Reshaping a nanobody against the endonuclease YncB

The target is YncB, an endonuclease of the thermonuclease family from Hyphomicrobiales. The site is a largely helical surface with adjoining loops near the end of the chain.

Target sequence: MRAVNHSFSNLTFVGTALAIITLTTPAITMPICTGGDRAARQVTCIVDGDTGWERGRKWRAKGVDTPEISHADCAAEKHAGIAARDRLRELMAGGYEIEWSGARGSFGRDLVTVRLADGRDAGQVLITQGLSQPWPNDGNPWC

Starting nanobody: EVQLVESGGGLVQAGGSLRLSCVASGIIKSDGLLAWYRQPPGNERDWVATIVGSWIFYADSVKGRFTVSRDNAKNTLYLQMNSLEPEDTATYYCWDAVNKIWGQGTLVTVSS

The predicted pose of the binder on its target:
């Protein structure tokens, strides 16, 4: 299950064709990352609500900290993390651009802003829903 | 400041049902994360259920028996509890992750 960052435009017809075109843009949620060798495979996929890969380059959303999925401290955190991941995938499916800051985080990941097509910062959208928190953080509010 | 007030707790026989309400005194974000927790007597607070946007999650122990819902027009979060068991005895709390506030709790006692 792989999705790419694509949007389909309307088709425009010239002439007298009376075709009714139903624009069924598939709802392509960004794929969840699976498997290794992601750089070599040039993957574009989402790990969790603040981490992903863009054409084989791993990124970390700057200024935010999402709940953990794999190393969650409690069940509530895990489920908040799943919701954050899937919400980010929905937001990015509507169109996005990775803004590379040029800085790296403590694990060597490139710090980025995930800029949505409407100009919003995806990390800040997650915070407004209680699905993320500012970094640096002052605890684990989901537990 | 937003405050949360739970109600609907009480004494019920095993197999019975209760509906808890959590009413907010201020504005809560309509697609924001709200959750139910419970604290059994003498134990730590346990997570019960979460609603955020269109997603709903339940602890394994309550799946199929409990249903969470929200009514944004009434600023209210609900927990419908069916097929209650003595192990469901606890003080139930609601939590608003956006405002980072807890309610005061409502006691549910399930007798065998």
């Amino acid at each position: 299950m792989r999705a790419v960052n694509h949007s389909f435009s309307n088709l425009t017809f010239v002439g007298t064709a009376l075709a009714i075109i139903t624009l069924t843009t598939p709802a392509i949620t960004m794929p969840i990352c699976t498997g290794g060798d992601r750089a070599a495979r040039q993957v574009t996929c989402i790990v969790d609500g603040d981490t992903g890969w863009e054409r084989g380059r791993k990124w970390r959303a700057k200024g935010v900290d999402t709940p953990e999925i794999s190393h969650a401290d409690c069940a509530a955190e895990k489920h908040a993390g799943i919701a954050a991941r899937d919400r980010l995938r929905e937001l990015m499916a509507g169109g996005y651009e990775i803004e590379w800051s040029g800085a790296r985080g403590s694990f060597g990941r490139d710090l980025v802003t995930v800029r949505l097509a409407d100009g919003r910062d995806a990390g800040q959208v997650l915070i407004t829903q209680g699905l993320s928190q500012p970094w640096p953080n002052d605890g684990n509010p989901w537990c | 400041e937003v405050q949360l007030v739970e109600s609907g707790g009480g004494l019920v026989q095993a197999g019975g049902s209760l509906r808890l309400s959590c009413v907010a005194s201020g504005i809560i974000k309509s697609d924001g994360l709200l959750a139910w927790y419970r604290q059994p007597p003498g134990n730590e607070r346990d997570w019960v259920a979460t609603i955020v946007g269109s997603w709903i999650f339940y602890a394994d122990s309550v799946k199929g028996r409990f249903t969470v819902s929200r009514d944004n027009a009434k600023n209210t979060l609900y927990l419908q509890m069916n097929s209650l068991e003595p192990e469901d005895t606890a003080t139930y709390y609601c939590w608003d992750a956006v405002n980072k506030i807890w309610g005061q709790g409502t006691l549910v006692t399930v007798s065998s």

Residues are numbered sequentially along each chain, not by an antibody scheme. Every structure and effect here is a computed prediction, and no binding has been measured. Each mutant is compared with the working design, the best so far.

What does F57L do to the nanobody's CDR2, where Phe57 lies against the target's His79 and Ala83? It is predicted to destabilize the complex. Leucine only grazes target Ile82, and although contacts form elsewhere, framework Tyr37 loses its hydrogen bond to the backbone of target Trp142. A broad ring probably covers this helix better.

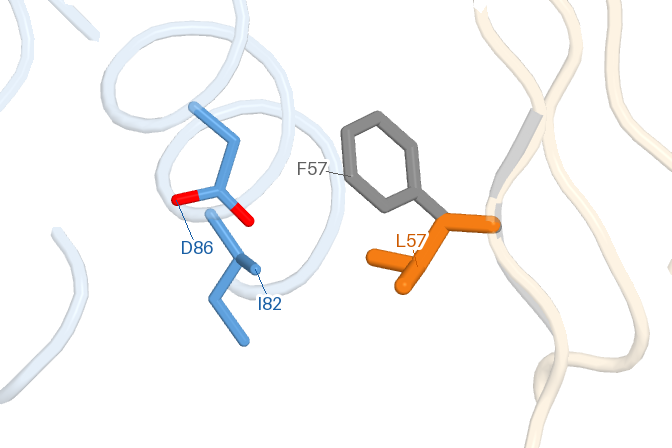
F57L near target Ile82 and Asp86, with the old binder overlaid on the new pose, the old side chain gray, the new one orange and target residues blue. Dashes in these pictures mark polar contacts in a single prediction; the discussion ignores those that don't recur across predictions.

How does K29A+W95F fare, given that Lys29 in CDR1 touches target Thr128 and Trp95 in CDR3 rests on target Pro141 and Trp142? It is expected to hurt badly. No reliable binding arrangement emerges. Both side chains shrink, so lost surface may be responsible, but neither change can be singled out.

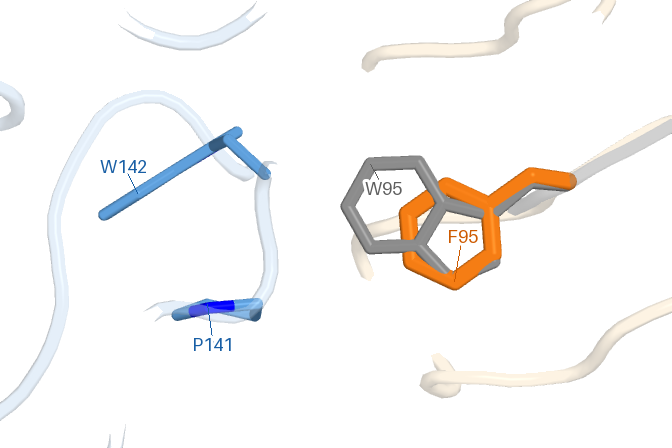
W95F beside target Pro141 and Trp142, overlaid on the earlier pose.

Val98 in CDR3 leans on target Gln129, so what follows from V98I? The change is predicted to destabilize the complex severely. The nanobody has no convincing placement, which suggests little room for even one more carbon.

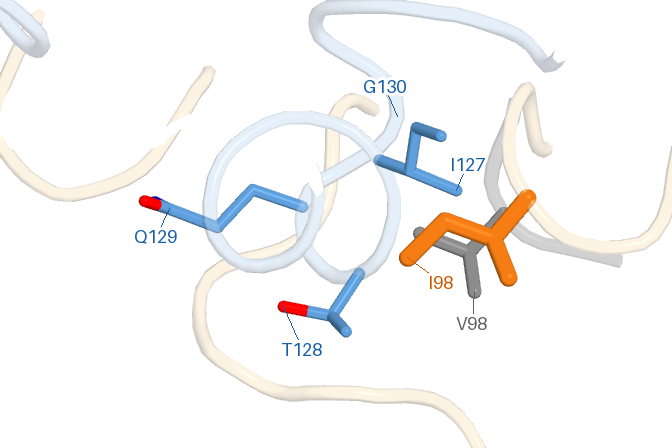
V98I near target Thr128, Gln129 and Gly130, overlaid on the earlier pose.

What about G32N, at a CDR1 glycine that just brushes target Gln129? This is expected to hurt. Asparagine only skims Thr128 and Gln129, while the binder's Lys29 leaves Thr128 and its Asp31 loses a backbone hydrogen bond to Gln129. Glycine may permit a loop shape that those neighbors need.

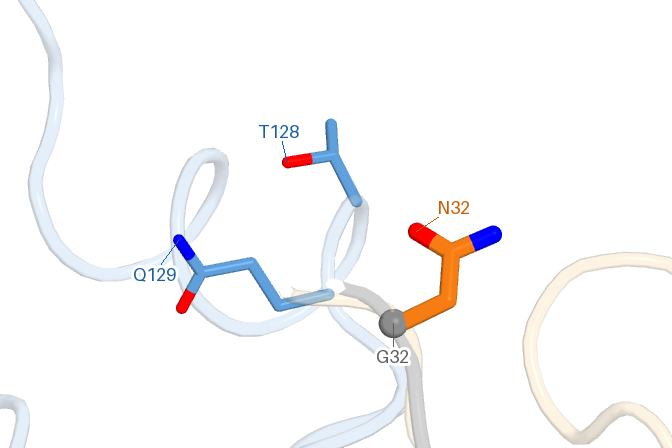
G32N beside target Thr128 and Gln129.

How does D31E+V52K affect Asp31's hold on target Gln129 and the contact of CDR2's Val52 with target Leu131? The pair is predicted to destabilize the complex greatly. Its position becomes uncertain. A charged lysine could be a poor partner for leucine, though the longer acid at 31 might also be responsible.

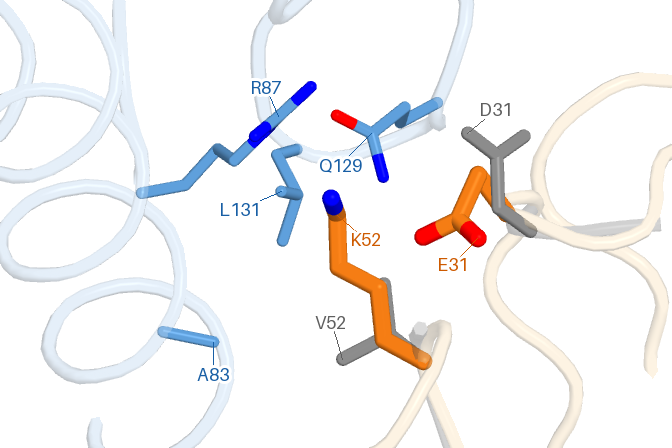
D31E+V52K near target Arg87, Gln129 and Leu131, overlaid on the earlier pose.

And K29V+F57N, which replaces the side chains touching target Thr128 and the His79 and Ala83 patch? It is expected to hurt heavily. No dependable pose is found. Losing the ring fits the F57L result, but the valine's share is unknown.

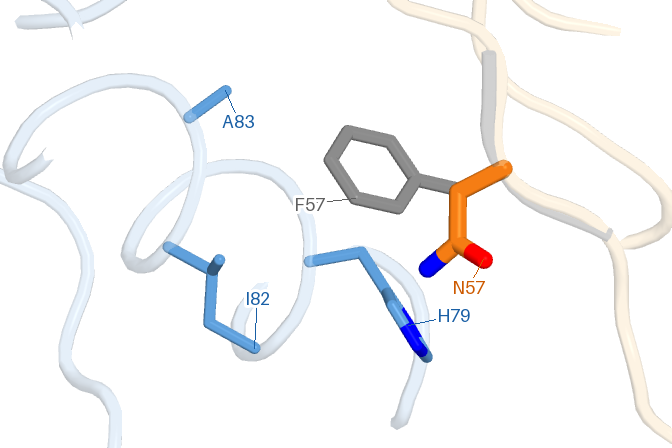
F57N near target His79, Ile82 and Ala83, overlaid on the earlier pose.

Ser54 in CDR2 has no lasting contact with the target, so does S54R matter? It is predicted to stabilize the complex. Arginine forms a salt bridge with target Glu90, while the binder's Trp55 gains contact with Ala83 and its Leu33 with Gly130. The long, positive side chain apparently reaches an acid that serine cannot. S54R joins the working design.

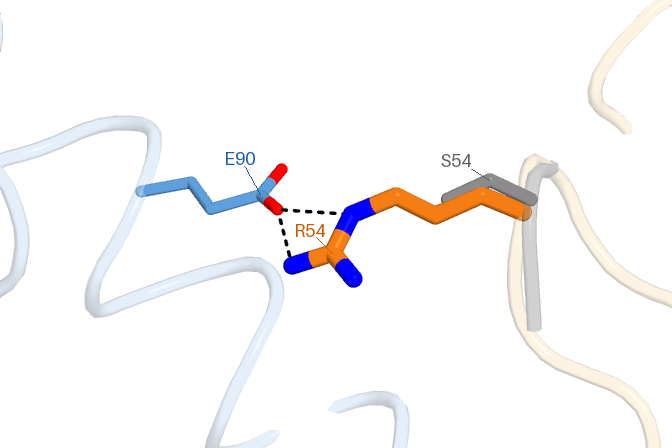
S54R with target Glu90.

What happens with K29N+F57R, where Lys29 still meets target Thr128 and Phe57 covers target His79 and Ala83? The complex is predicted to be strongly destabilized. The nanobody finds no trustworthy position. Arginine may suit this patch poorly, although its effect cannot be separated from the asparagine's.

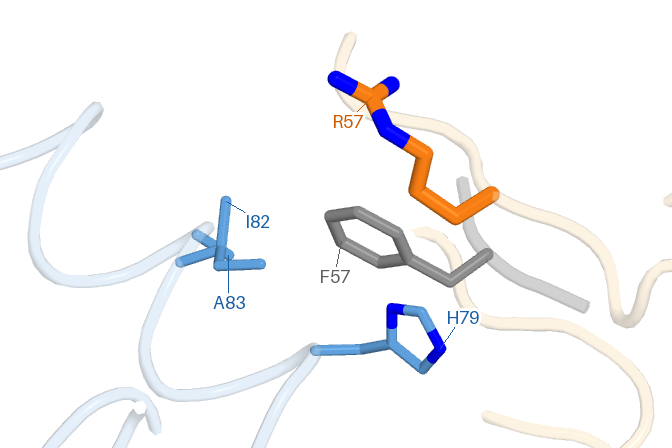
F57R near target His79, Ile82 and Ala83.

With Val98 now touching both Thr128 and Gln129 of the target, what does V98T bring? It is expected to hurt a great deal. The binding arrangement is left in doubt. Threonine has nearly valine's shape but swaps a methyl for a hydroxyl, so nonpolar character seems to matter along with size.

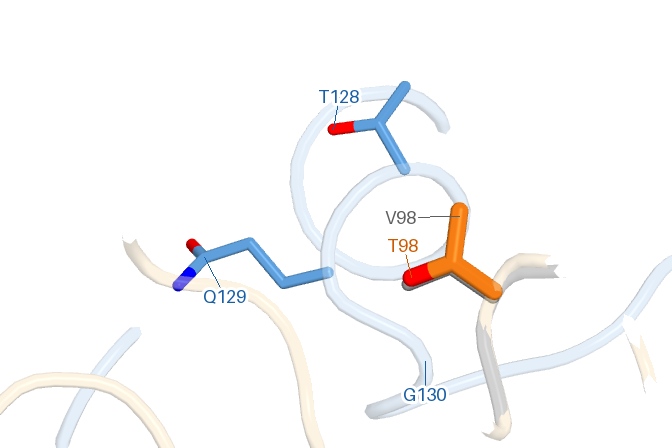
V98T near target Thr128, Gln129 and Gly130, overlaid on the earlier pose.

How does the target respond to D31Y+F57Y, at the residues meeting its Gln129 and its His79 and Ala83? The mutant is predicted to destabilize the complex markedly. Tyr31 touches Arg87 and Gln129 but lacks the backbone hydrogen bond. Tyr57 hydrogen bonds to Asp86 and lies on Ile82 and Ala83, leaving His79. The binder's Lys29, Leu33 and Trp55 also lose contacts, so the new interactions may come at the cost of the overall fit.

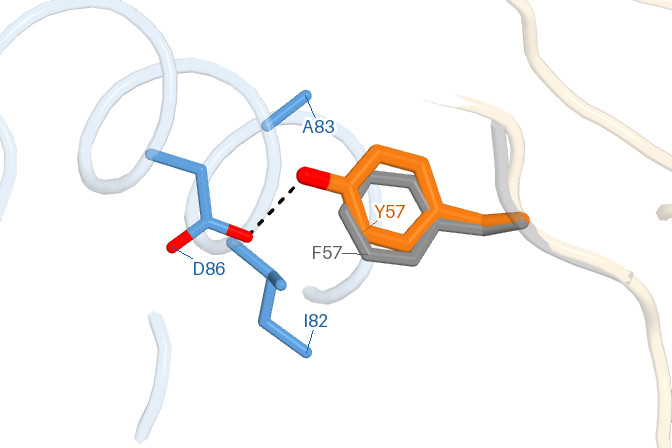
F57Y with target Ile82, Ala83 and Asp86, the old binder overlaid on the new pose.

What does V98L do at that contact with target Thr128 and Gln129? It is expected to hurt severely. Leucine leaves both and merely grazes target Pro141, and the binder's Asp31 and Leu33 lose their backbone hydrogen bonds to Gln129. The larger side chain probably pushes the nanobody out of register.

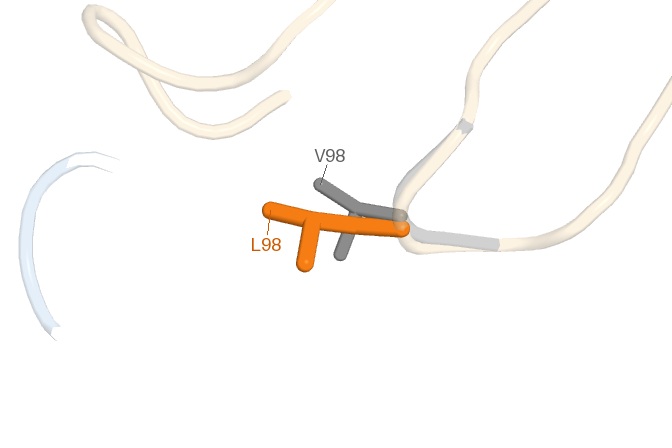
V98L with the old binder overlaid on the new pose and no target residue close enough to draw.

With Arg54 present, how does F57L play out over target His79 and Ala83? This time it is predicted to destabilize the complex sharply. Leucine hardly reaches either residue, and the binder's Trp55 slips off Ala83. The salt bridge apparently cannot make up for the ring.

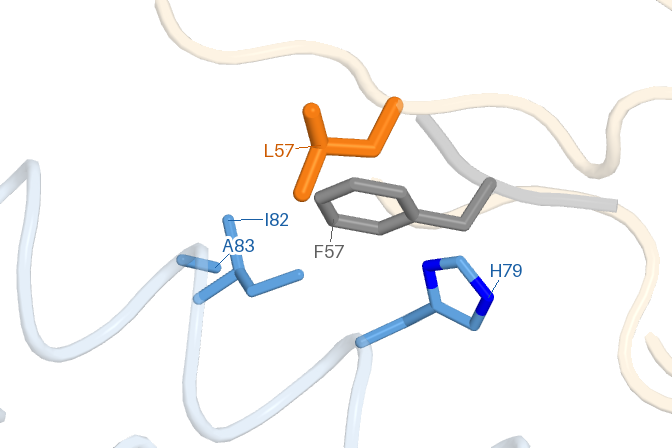
F57L near target His79, Ile82 and Ala83.

Lys100 in CDR3 makes no consistent target contact, so what comes of K100R? It is expected to help. Arginine settles against target Pro141. The charge is unchanged, so its longer reach and flat guanidinium group are the likely advantage. K100R is carried forward.

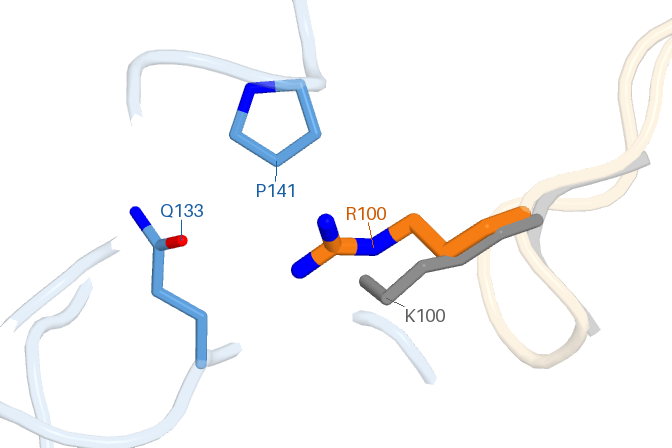
K100R with target Gln133 and Pro141.

What of K29S+W55Y, where Lys29 touches target Thr128 and CDR2's Trp55 spans target Ala83, Asp86, Arg87 and Glu90? Predicted stability stays about the same. Ser29 only brushes Thr128. Tyr55 keeps Ala83 and Asp86, gives up Arg87 and hydrogen bonds to Glu90, while the binder's Arg100 gains a hydrogen bond to target Gln133. Gains and losses may cancel, and the pair is not kept.

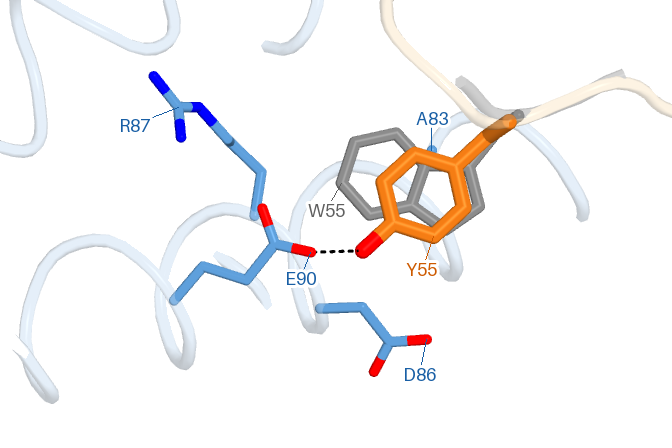
W55Y with target Ala83, Asp86, Arg87 and Glu90.

How does K29S+N99T compare, altering the Thr128 contact alongside Asn99, a CDR3 residue with no steady target partner? It is predicted to stabilize the complex. Ser29 again just skims Thr128, and Thr99 finds no regular partner, so their own contacts do not explain the gain. The effect may be indirect, since the binder's Ala97 now meets target Gly130 and Arg100 again bonds to Gln133. Neither change can take sole credit, and both enter the working design.

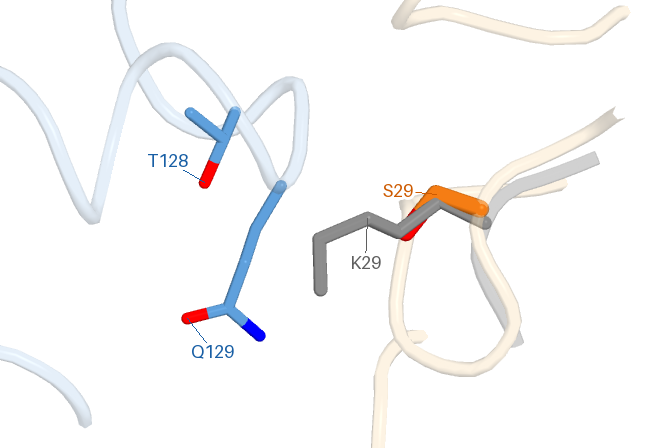
K29S beside target Thr128 and Gln129.

Asp31 rests against target Gln129 and makes a backbone hydrogen bond there, so what does D31N do? It is expected to make little difference. Asparagine preserves both interactions, suggesting that shape matters more here than negative charge. The working design retains Asp31.

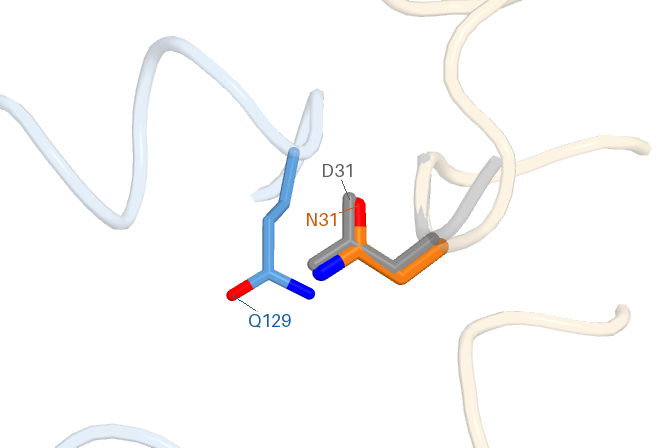
D31N beside target Gln129.

The best design overall carries K29S+S54R+N99T+K100R. It is predicted to form a much more stable complex than the starting nanobody, and its interface is modelled with confidence.

Final sequence: EVQLVESGGGLVQAGGSLRLSCVASGIISSDGLLAWYRQPPGNERDWVATIVGRWIFYADSVKGRFTVSRDNAKNTLYLQMNSLEPEDTATYYCWDAVTRIWGQGTLVTVSS

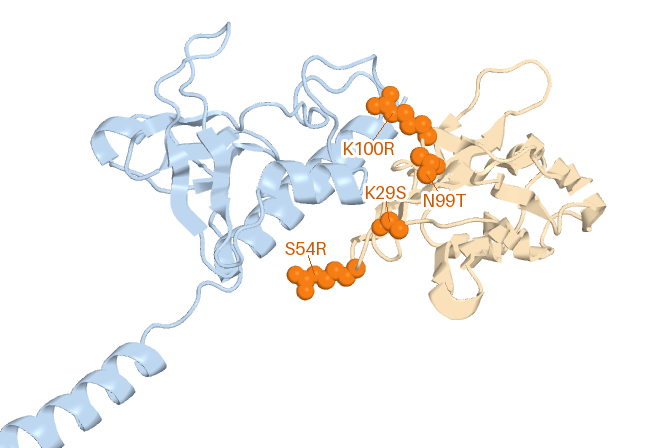
The whole final complex, with the target pale blue, the binder pale orange and the side chains that differ from the start as orange spheres.

Along the target helix from Ala75 to Glu90, the predictions favor aromatic cover from the nanobody's Tyr37, Trp47, Trp55 and Phe57, with Arg54 pairing with Glu90. Tyr37 and Trp47 are never varied, so their role is inferred from contacts alone. Around target Gln129, the favored arrangement has backbone hydrogen bonds from the binder's residues 31 and 33, aspartate or asparagine at 31, glycine at 32 and a small, nonpolar valine at 98, with Val52 against target Leu131. At target Pro141, it has Trp95, which also meets Trp142, and Arg100, which also reaches Gln133. Position 29 need not keep its lysine.

The predictions argue against giving up phenylalanine at 57, making 98 larger or more polar, and putting asparagine at 32. A new hydrogen bond or salt bridge looks most useful when it leaves the Gln129 bonds and the aromatic contacts in place.